# A nanobody at the helix and strand edge of an EthD domain

The starting design is a nanobody of 124 residues, modelled against an EthD domain-containing protein from Alphaproteobacteria. It sits across a target helix, the loop that follows and the beginning of a strand. All structures here are computed, and every change in binding is a prediction, not a measurement.

Target sequence: MVRISILYPARAGARFDVDYYINRHVPLALEYLGDAIEGFSVDLGSQRPHWPEPAFLAMAHYLCESLEAFEVAYRPHAQALQGDVTNYTDIEPRYQISDVAFQTS

Starting nanobody: QVQLQESGGGLVQAGESLRLSCAASGGKMFRLNFGWFRQAPGKEREFVASIGWINGKTYAMDFVKGRFTISRDNSKNTLYLQMNSLKPEDTAVYYCAASRVLTDNIDEEEYKYWGQGTQVTVSS

Co-folded model of the target and the binder:
Amino acid sequence: MVRISILYPARAGARFDVDYYINRHVPLALEYLGDAIEGFSVDLGSQRPHWPEPAFLAMAHYLCESLEAFEVAYRPHAQALQGDVTNYTDIEPRYQISDVAFQTS
Amino acid sequence: QVQLQESGGGLVQAGESLRLSCAASGGKMFRLNFGWFRQAPGKEREFVASIGWINGKTYAMDFVKGRFTISRDNSKNTLYLQMNSLKPEDTAVYYCAASRVLTDNIDEEEYKYWGQGTQVTVSS
């Protein structure tokens, strides 16, 4: 299985509308990607005492059987999903494809 | 393939509370929005409340707002309808339903998966 991660690097003065992201963008993405998504998570950067500032304001992780399964599902919706990014952030997202080496249930 | 099974219906007195459950199986719950509907004798089925599985965002109709609460337990794949201050006009068969439409404003026609219903009877 592979994990496709969308990472939003922390930047001073960056705009990130968490309510829009969680309540509008993420539901749209999951609806469009449909059965290709085996699992999903969103993490929000947390400022904690005695820990470094978060490197990322937010991270989303899509679990898929393969990169091809993700790409086939994503391609018809790519323009709509990419066009929606400016509605919640001015951060340039970074992307990572990872092989899942180990995961607990 | 998604299967829904309601439980927790019964006969209660006006002013009492009842909690309905809907067990969901056979699919990935994060791809679904869930709702409760009801159908009183001689009436059309009507929407009661909905919840998004992932974001927990809820909506309830004005006629039940403040009395009914929809919730979920992700660990049990179970949806709940807590019904407080029950009235005789709440008497109906209650249905759990699910939709693959994950955005807001889901029309009843978009709910493709339905349970068999559970009877709630509120005596005066």

Residues are numbered sequentially along each chain, not by an antibody scheme. Of the nanobody's three binding loops, CDR1 and CDR3 make most of the initial contact. In CDR1, Lys28 forms a salt bridge with target Glu38, and Phe30 lies against target Ile37, Glu38 and Gly39. Its neighbour Arg31 pairs with target Asp35 and hydrogen-bonds to the target backbone at Gly34, Asp35 and Ile37. From CDR3, Arg100 also pairs with target Asp35, while Leu102 rests on the target helix at Pro27, Leu30 and Glu31.

Each mutant is built from the incumbent, the best design so far, and compared with it.

## CDR2 and the target helix

The first mutant carries Gly52Leu and Ile54Val, and predicted affinity increases greatly. The glycine has no lasting contact, whereas Leu52 reaches target Pro27. Val54 settles against target Leu30 and Phe40, which the larger isoleucine only grazes, and binder Asn55 gains a hydrogen bond to the backbone of target Ile22. Better burial of this nonpolar surface probably explains the gain, though neither mutation can be credited alone. Both are carried forward.

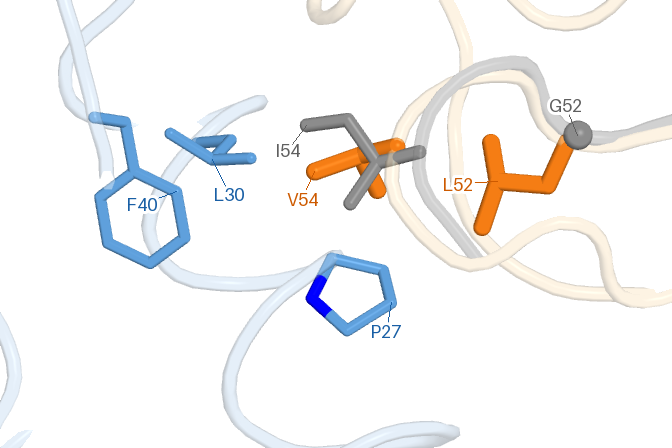
Gly52Leu and Ile54Val, with old side chains in gray and new ones in orange, beside target Pro27, Leu30 and Phe40 in blue. Each close-up shows one of several predicted models, with close polar atoms joined by dashes; a bond that most other predictions lack is treated as absent in the text.

## CDR1 and the target strand

Phe30Ile with Val101Lys is predicted to weaken binding. In the incumbent, Phe30 spans target Leu30 and the stretch from Ile37 to Phe40; isoleucine retains only Gly39. A short, branched side chain seems unable to replace the broad ring. Binder position 101 stays at the fringe of target Glu31, and although binder Thr103 gains contact with target Pro27, the pair is dropped.

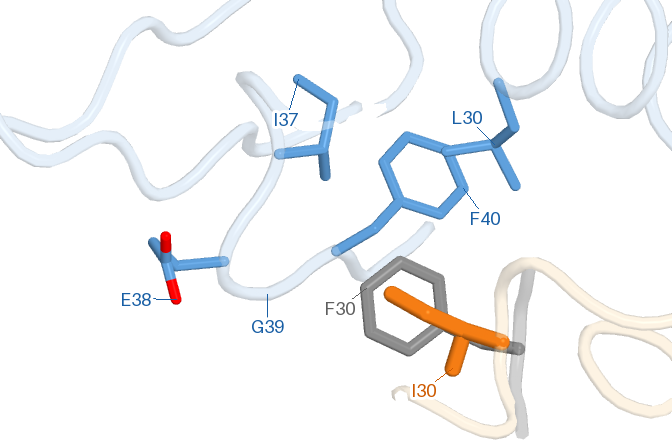
Phe30Ile beside target Leu30 and Ile37 through Phe40.

The Lys28Ser and Val101Ala mutant underperforms badly in silico. The incumbent's Lys28 holds target Glu38 by both its charge and its backbone, while Val101 hardly meets the target. The mutant cannot be placed reliably, so its contacts are unknown, but a short, neutral serine could not reproduce that salt bridge.

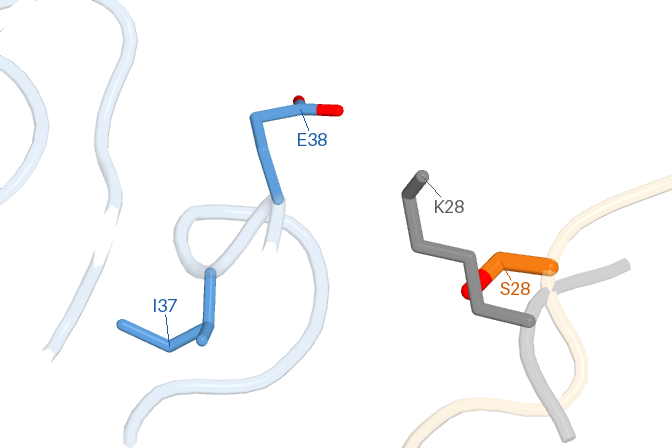
Lys28Ser, laid onto the earlier design's pose, near target Ile37 and Glu38.

## The helix face and its adjoining loop

With Leu52Phe and Leu102His, predicted affinity decreases sharply. Both of the incumbent's leucines touch target Pro27, and Leu102 extends over target Leu30 and Glu31. No dependable arrangement emerges for the mutant. Rigid rings, one of them polar, may fit this helix face less well than leucines do.

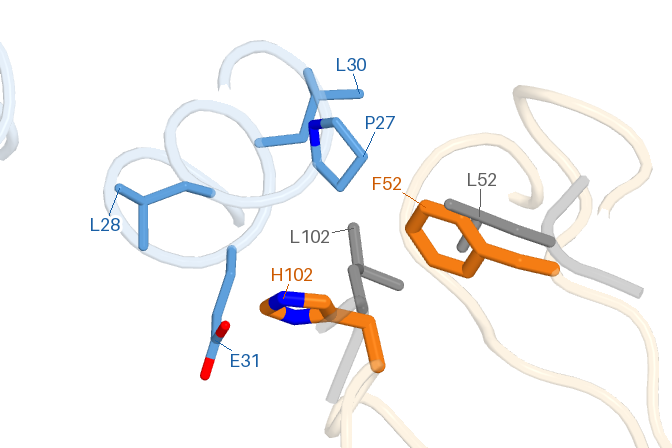
Leu52Phe and Leu102His with target Pro27, Leu28, Leu30 and Glu31.

Thr103Tyr and Asp104Gln together are predicted to weaken binding greatly. Binder Thr103 lies against target Leu28 and makes a backbone hydrogen bond to target Glu31; tyrosine loses both and merely brushes Glu31. Binder position 104 has no stable contact before or after. This points toward the bulky tyrosine, although removing the aspartate could also alter the loop's shape.

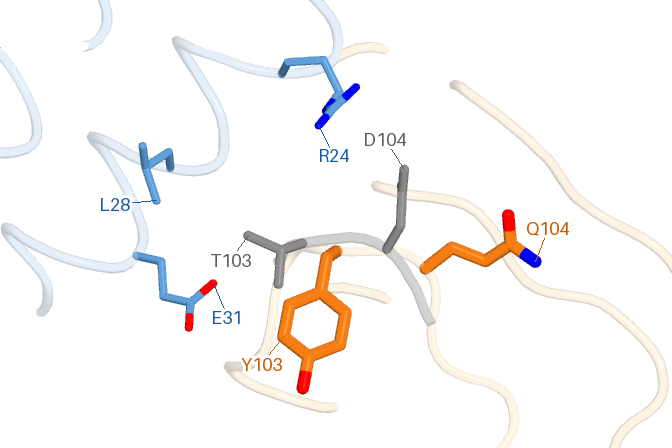
Thr103Tyr and Asp104Gln near target Arg24, Leu28 and Glu31.

Next come Arg31Asn and Leu102Phe, which bring a large decrease in predicted affinity. The incumbent uses these positions to hold target Gly34 and Asp35 and to cover the helix, and the mutant's placement is uncertain. Asparagine lacks arginine's reach and charge, while phenylalanine may crowd the helix. Either could be responsible.

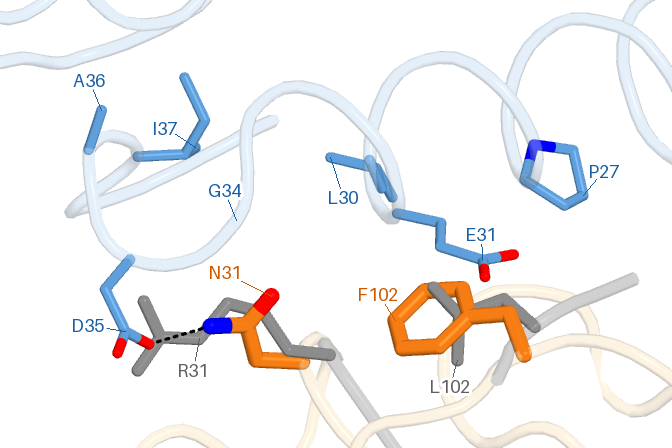
Arg31Asn and Leu102Phe with target Pro27, Leu30, Glu31 and Gly34 through Ile37.

A mutant combining Phe30Tyr and Arg31Gly underperforms by a wide margin in silico. It yields no trustworthy complex, so the explanation rests on the old contacts. Glycine removes the side chain that pairs with target Asp35, and tyrosine adds a hydroxyl to a ring that lies close against the target strand.

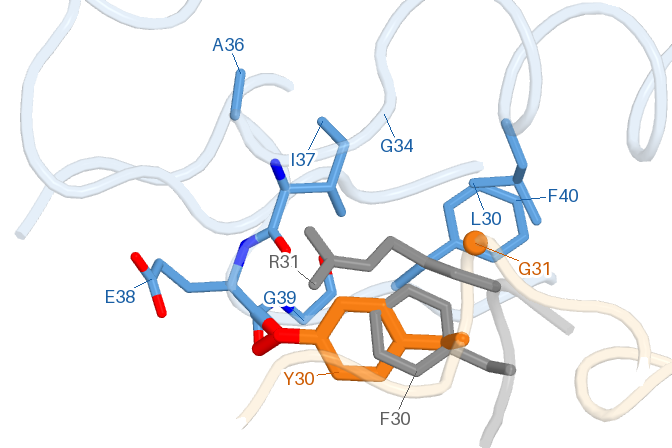
Phe30Tyr and Arg31Gly with target Leu30, Gly34 and Ala36 through Phe40.

Predicted affinity decreases steeply for Phe30Gly with Leu102Asn. The incumbent's Phe30 and Leu102 both touch target Leu30, forming a nonpolar cover that runs from strand to helix. The mutant has no reliable binding position, plausibly because deleting the ring and making the leucine polar dismantles that cover.

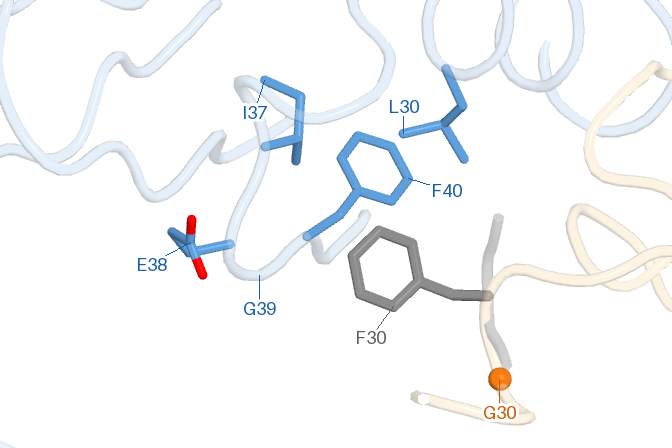
Phe30Gly, superimposed on the earlier design's pose, beside target Leu30 and Ile37 through Phe40.

## CDR3 around target Glu31 and Asp35

Arg100Lys with Asp104Asn leaves predicted affinity about the same. Lysine preserves the salt bridge to target Asp35, and binder position 104 still has no steady partner, though binder Arg31 loses its packing against target Gly34. Either positive side chain appears to serve at position 100. With no clear gain, the incumbent stays.

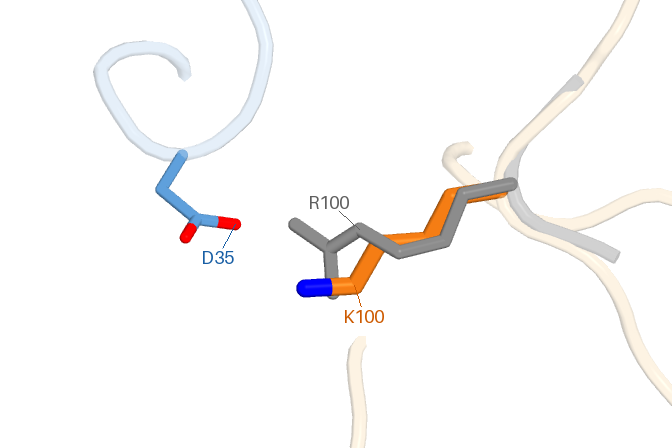
Arg100Lys next to target Asp35.

The pairing of Lys57Ser and Leu102Val is predicted to weaken binding severely. Binder Lys57 only skims target Asn23, whereas Leu102 is seated on the target helix. The mutant's contacts cannot be read with confidence, but the likelier cause is that valine, though hydrophobic, is too short to fill the leucine's place.

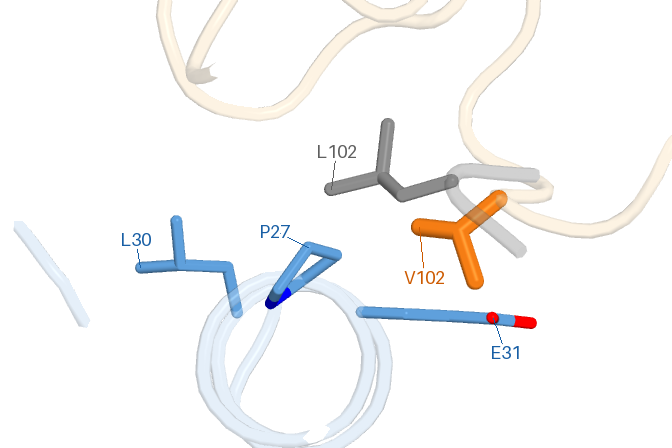
Leu102Val with target Pro27, Leu30 and Glu31.

The Leu32Phe and Val101Lys mutant outperforms the incumbent in silico. Neither residue at binder position 32 makes lasting contact with the target, and Lys101, like valine, only grazes target Glu31. Elsewhere, binder Thr103 gains contact with target Pro27, while binder Phe30 and Arg31 let go of target Phe40 and Gly34, respectively. These contacts do not readily explain the improvement; an indirect effect on loop shape is possible.

Val101Lys also appears in the earlier Phe30Ile mutant, with the same Thr103 contact and the opposite outcome, a reminder that a mutation cannot be judged from a single pairing. Both Phe32 and Lys101 are carried forward in the new incumbent.

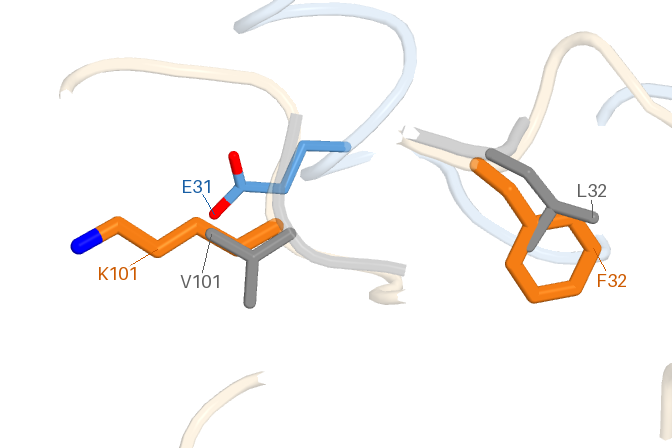
Leu32Phe and Val101Lys, shown with target Glu31.

## The CDR1 and CDR2 contact patches

For Arg31Lys with Leu52Asp, predicted affinity decreases greatly. Lys31 keeps the salt bridge to target Asp35 and the hydrogen bond to the target backbone at Ile37, but loses the one at Asp35. Asp52 leaves target Pro27, and its neighbours also disengage: Val54 from target Leu30 and Phe40, Asn55 from target Ile22. A carboxylate is costly to bury against nonpolar surface, which may explain why CDR2 loses its hold.

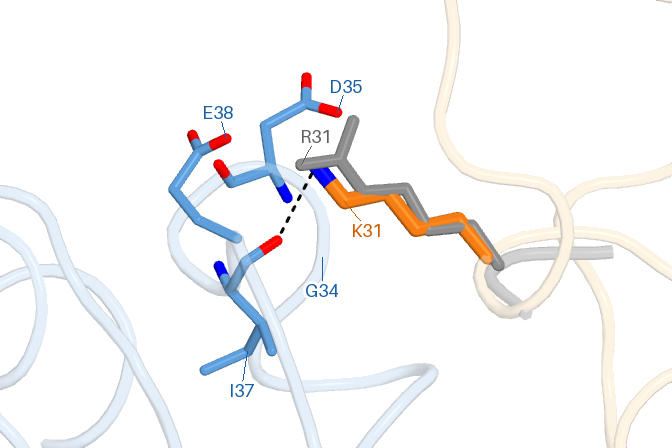
Arg31Lys beside target Gly34, Asp35, Ile37 and Glu38.

Phe30Tyr plus Leu52Asn substantially underperforms in silico. Tyr30 makes hydrogen bonds to the backbone of target Ile37 and Glu38 but gives up the phenylalanine's packing, and Asn52 scarcely reaches target Pro27. New hydrogen bonds often fail to repay lost nonpolar burial, because they mostly replace bonds already made to water.

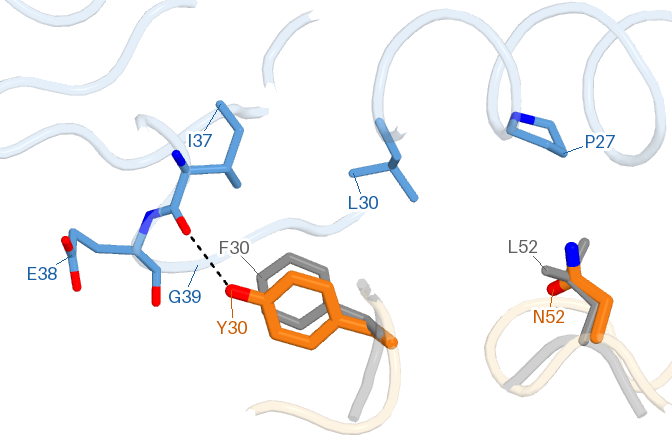
Phe30Tyr and Leu52Asn with target Pro27, Leu30 and Ile37 through Gly39.

Combining Arg31Tyr with Leu52Asn is predicted to weaken binding drastically. The original residues hold the target loop at Asp35 and Ile37 and the target helix at Pro27; the mutant finds no well-defined position. Tyrosine cannot supply the salt bridge, and asparagine is probably a poor partner for the proline's nonpolar ring.

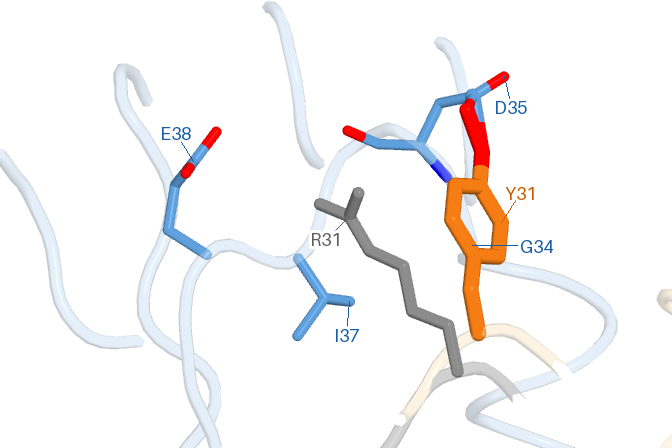
Arg31Tyr near target Gly34, Asp35, Ile37 and Glu38.

When Lys28Leu accompanies Leu52Asn, predicted affinity decreases sharply. Leu28 still rests against target Glu38, but without an amino group it loses the salt bridge and the hydrogen bond to the backbone. Asn52 makes only glancing contact with target Pro27, which binder Thr103 also releases. Both sides of the interface suffer, so the loss cannot be assigned to one mutation.

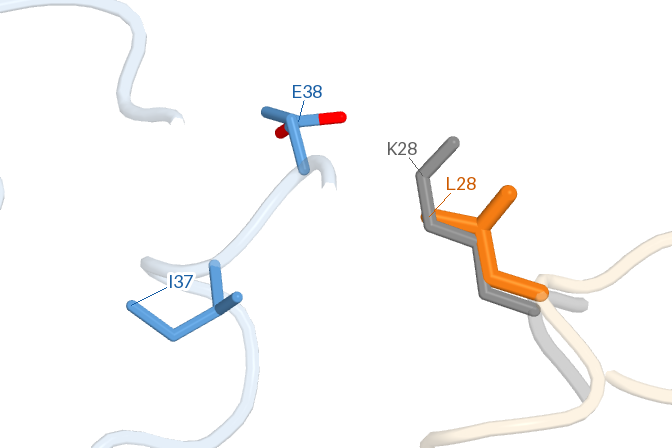
Lys28Leu alongside target Ile37 and Glu38.

## Where the target loop meets the strand

The mutant with Phe30Leu and Arg31Lys underperforms heavily in silico. Leu30 in the binder retains only target Gly39, as isoleucine does at this position, suggesting that hydrophobicity without the ring is insufficient. Lys31 still pairs with target Asp35 but makes none of arginine's hydrogen bonds to the backbone. Binder Lys28 also loses its bond to the backbone of target Glu38.

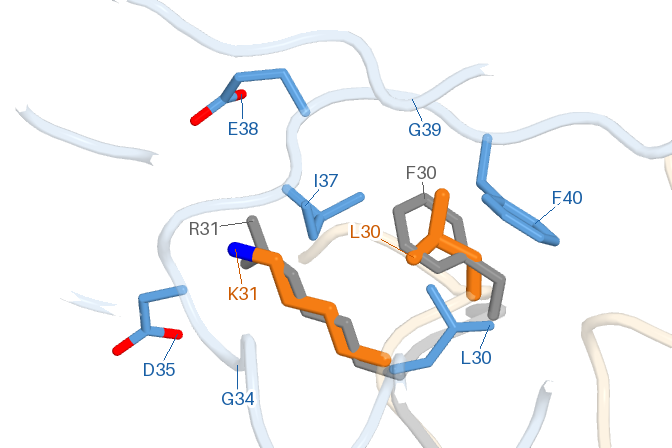
Phe30Leu and Arg31Lys with target Leu30, Gly34, Asp35 and Ile37 through Phe40.

Phe30Tyr and Arg31Gly, now made in the current incumbent, are predicted to weaken binding greatly. This time the contacts can be read: Tyr30 engages only target Ile37, and Gly31 has no stable partner. Binder Lys28 shifts its hydrogen bond from the backbone of target Glu38 to that of Ile37, and binder Asp104 gains a salt bridge with target Arg24. That new pairing apparently cannot offset what CDR1 gives up.

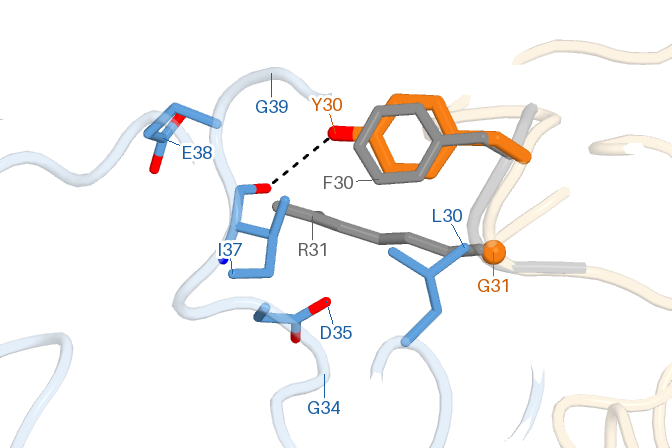
Phe30Tyr and Arg31Gly beside target Leu30, Gly34, Asp35 and Ile37 through Gly39.

With Arg31Lys and Arg100Asn, predicted affinity decreases. Lys31 keeps the salt bridge to target Asp35 and the bond to target Ile37, but loses the rest of arginine's grip on Asp35. Asn100 forfeits its own salt bridge there, and binder Lys28 releases the backbone of target Glu38. The decrease is milder than in the other Arg31Lys mutants, hinting that Leu52Asp and Phe30Leu carry costs of their own.

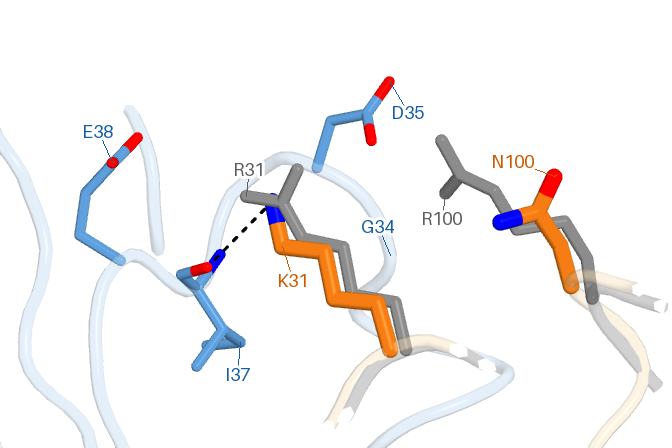
Arg31Lys and Arg100Asn with target Gly34, Asp35, Ile37 and Glu38.

Phe30Tyr with Lys101Arg underperforms by a large margin in silico. Arg101 gains a salt bridge to target Glu31, but Tyr30 is left with only faint contact to target Leu30, Ile37, Glu38 and Gly39. The hydroxyl probably keeps the ring from seating closely, at a cost that the extra charge pair does not cover. The incumbent stands.

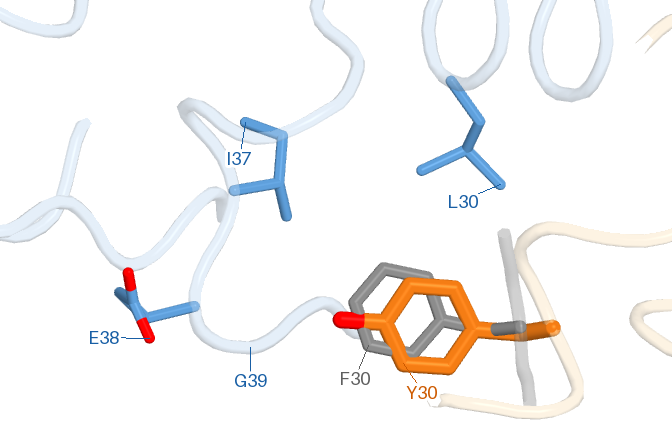
Phe30Tyr near target Leu30, Ile37, Glu38 and Gly39.

## The whole interface

The best design overall carries Leu32Phe, Gly52Leu, Ile54Val and Val101Lys. It far outperforms the starting nanobody in silico, and its interface is modelled with moderate confidence.

Final nanobody: QVQLQESGGGLVQAGESLRLSCAASGGKMFRFNFGWFRQAPGKEREFVASILWVNGKTYAMDFVKGRFTISRDNSKNTLYLQMNSLKPEDTAVYYCAASRKLTDNIDEEEYKYWGQGTQVTVSS

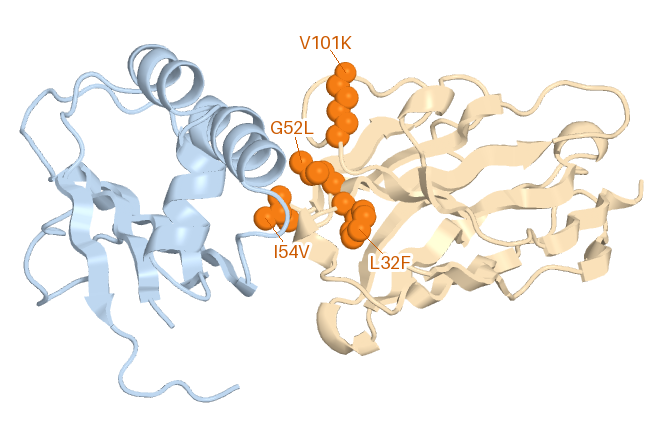
The final complex, with the target in pale blue, the binder in pale orange and the side chains that differ from the start as orange spheres.

Because every mutant changes two positions, the preferences of individual residues are inferences. Taken together, the predictions favor a closely fitted nonpolar cover over target Pro27, Leu30 and the neighbouring strand. On the binder, that means phenylalanine at 30, leucines at 52 and 102, and a compact valine at 54. Binder Thr103 adds packing and hydrogen bonds along the helix, while binder Asn55 and Lys57 extend the interface toward target Ile22 and Asn23.

Beside this cover, the predictions favor long, positive side chains facing the target's acids: Lys28 for target Glu38, and Arg31 plus arginine or lysine at 100 for target Asp35. Arginine seems preferable at binder position 31 because its guanidinium group bonds to the loop backbone more extensively than lysine does. The binder's Phe32 and Lys101 are favored as a pair, for reasons the contacts leave open.

The predictions disfavor polar or acidic residues facing target Pro27, a bulky ring at binder position 103, and loss of the positive charges in CDR1. They also argue against assuming that similar residues are interchangeable: every mutant that replaces the binder's Phe30, Arg31 or Leu102 underperforms in silico, even when it gains a hydrogen bond or salt bridge in exchange.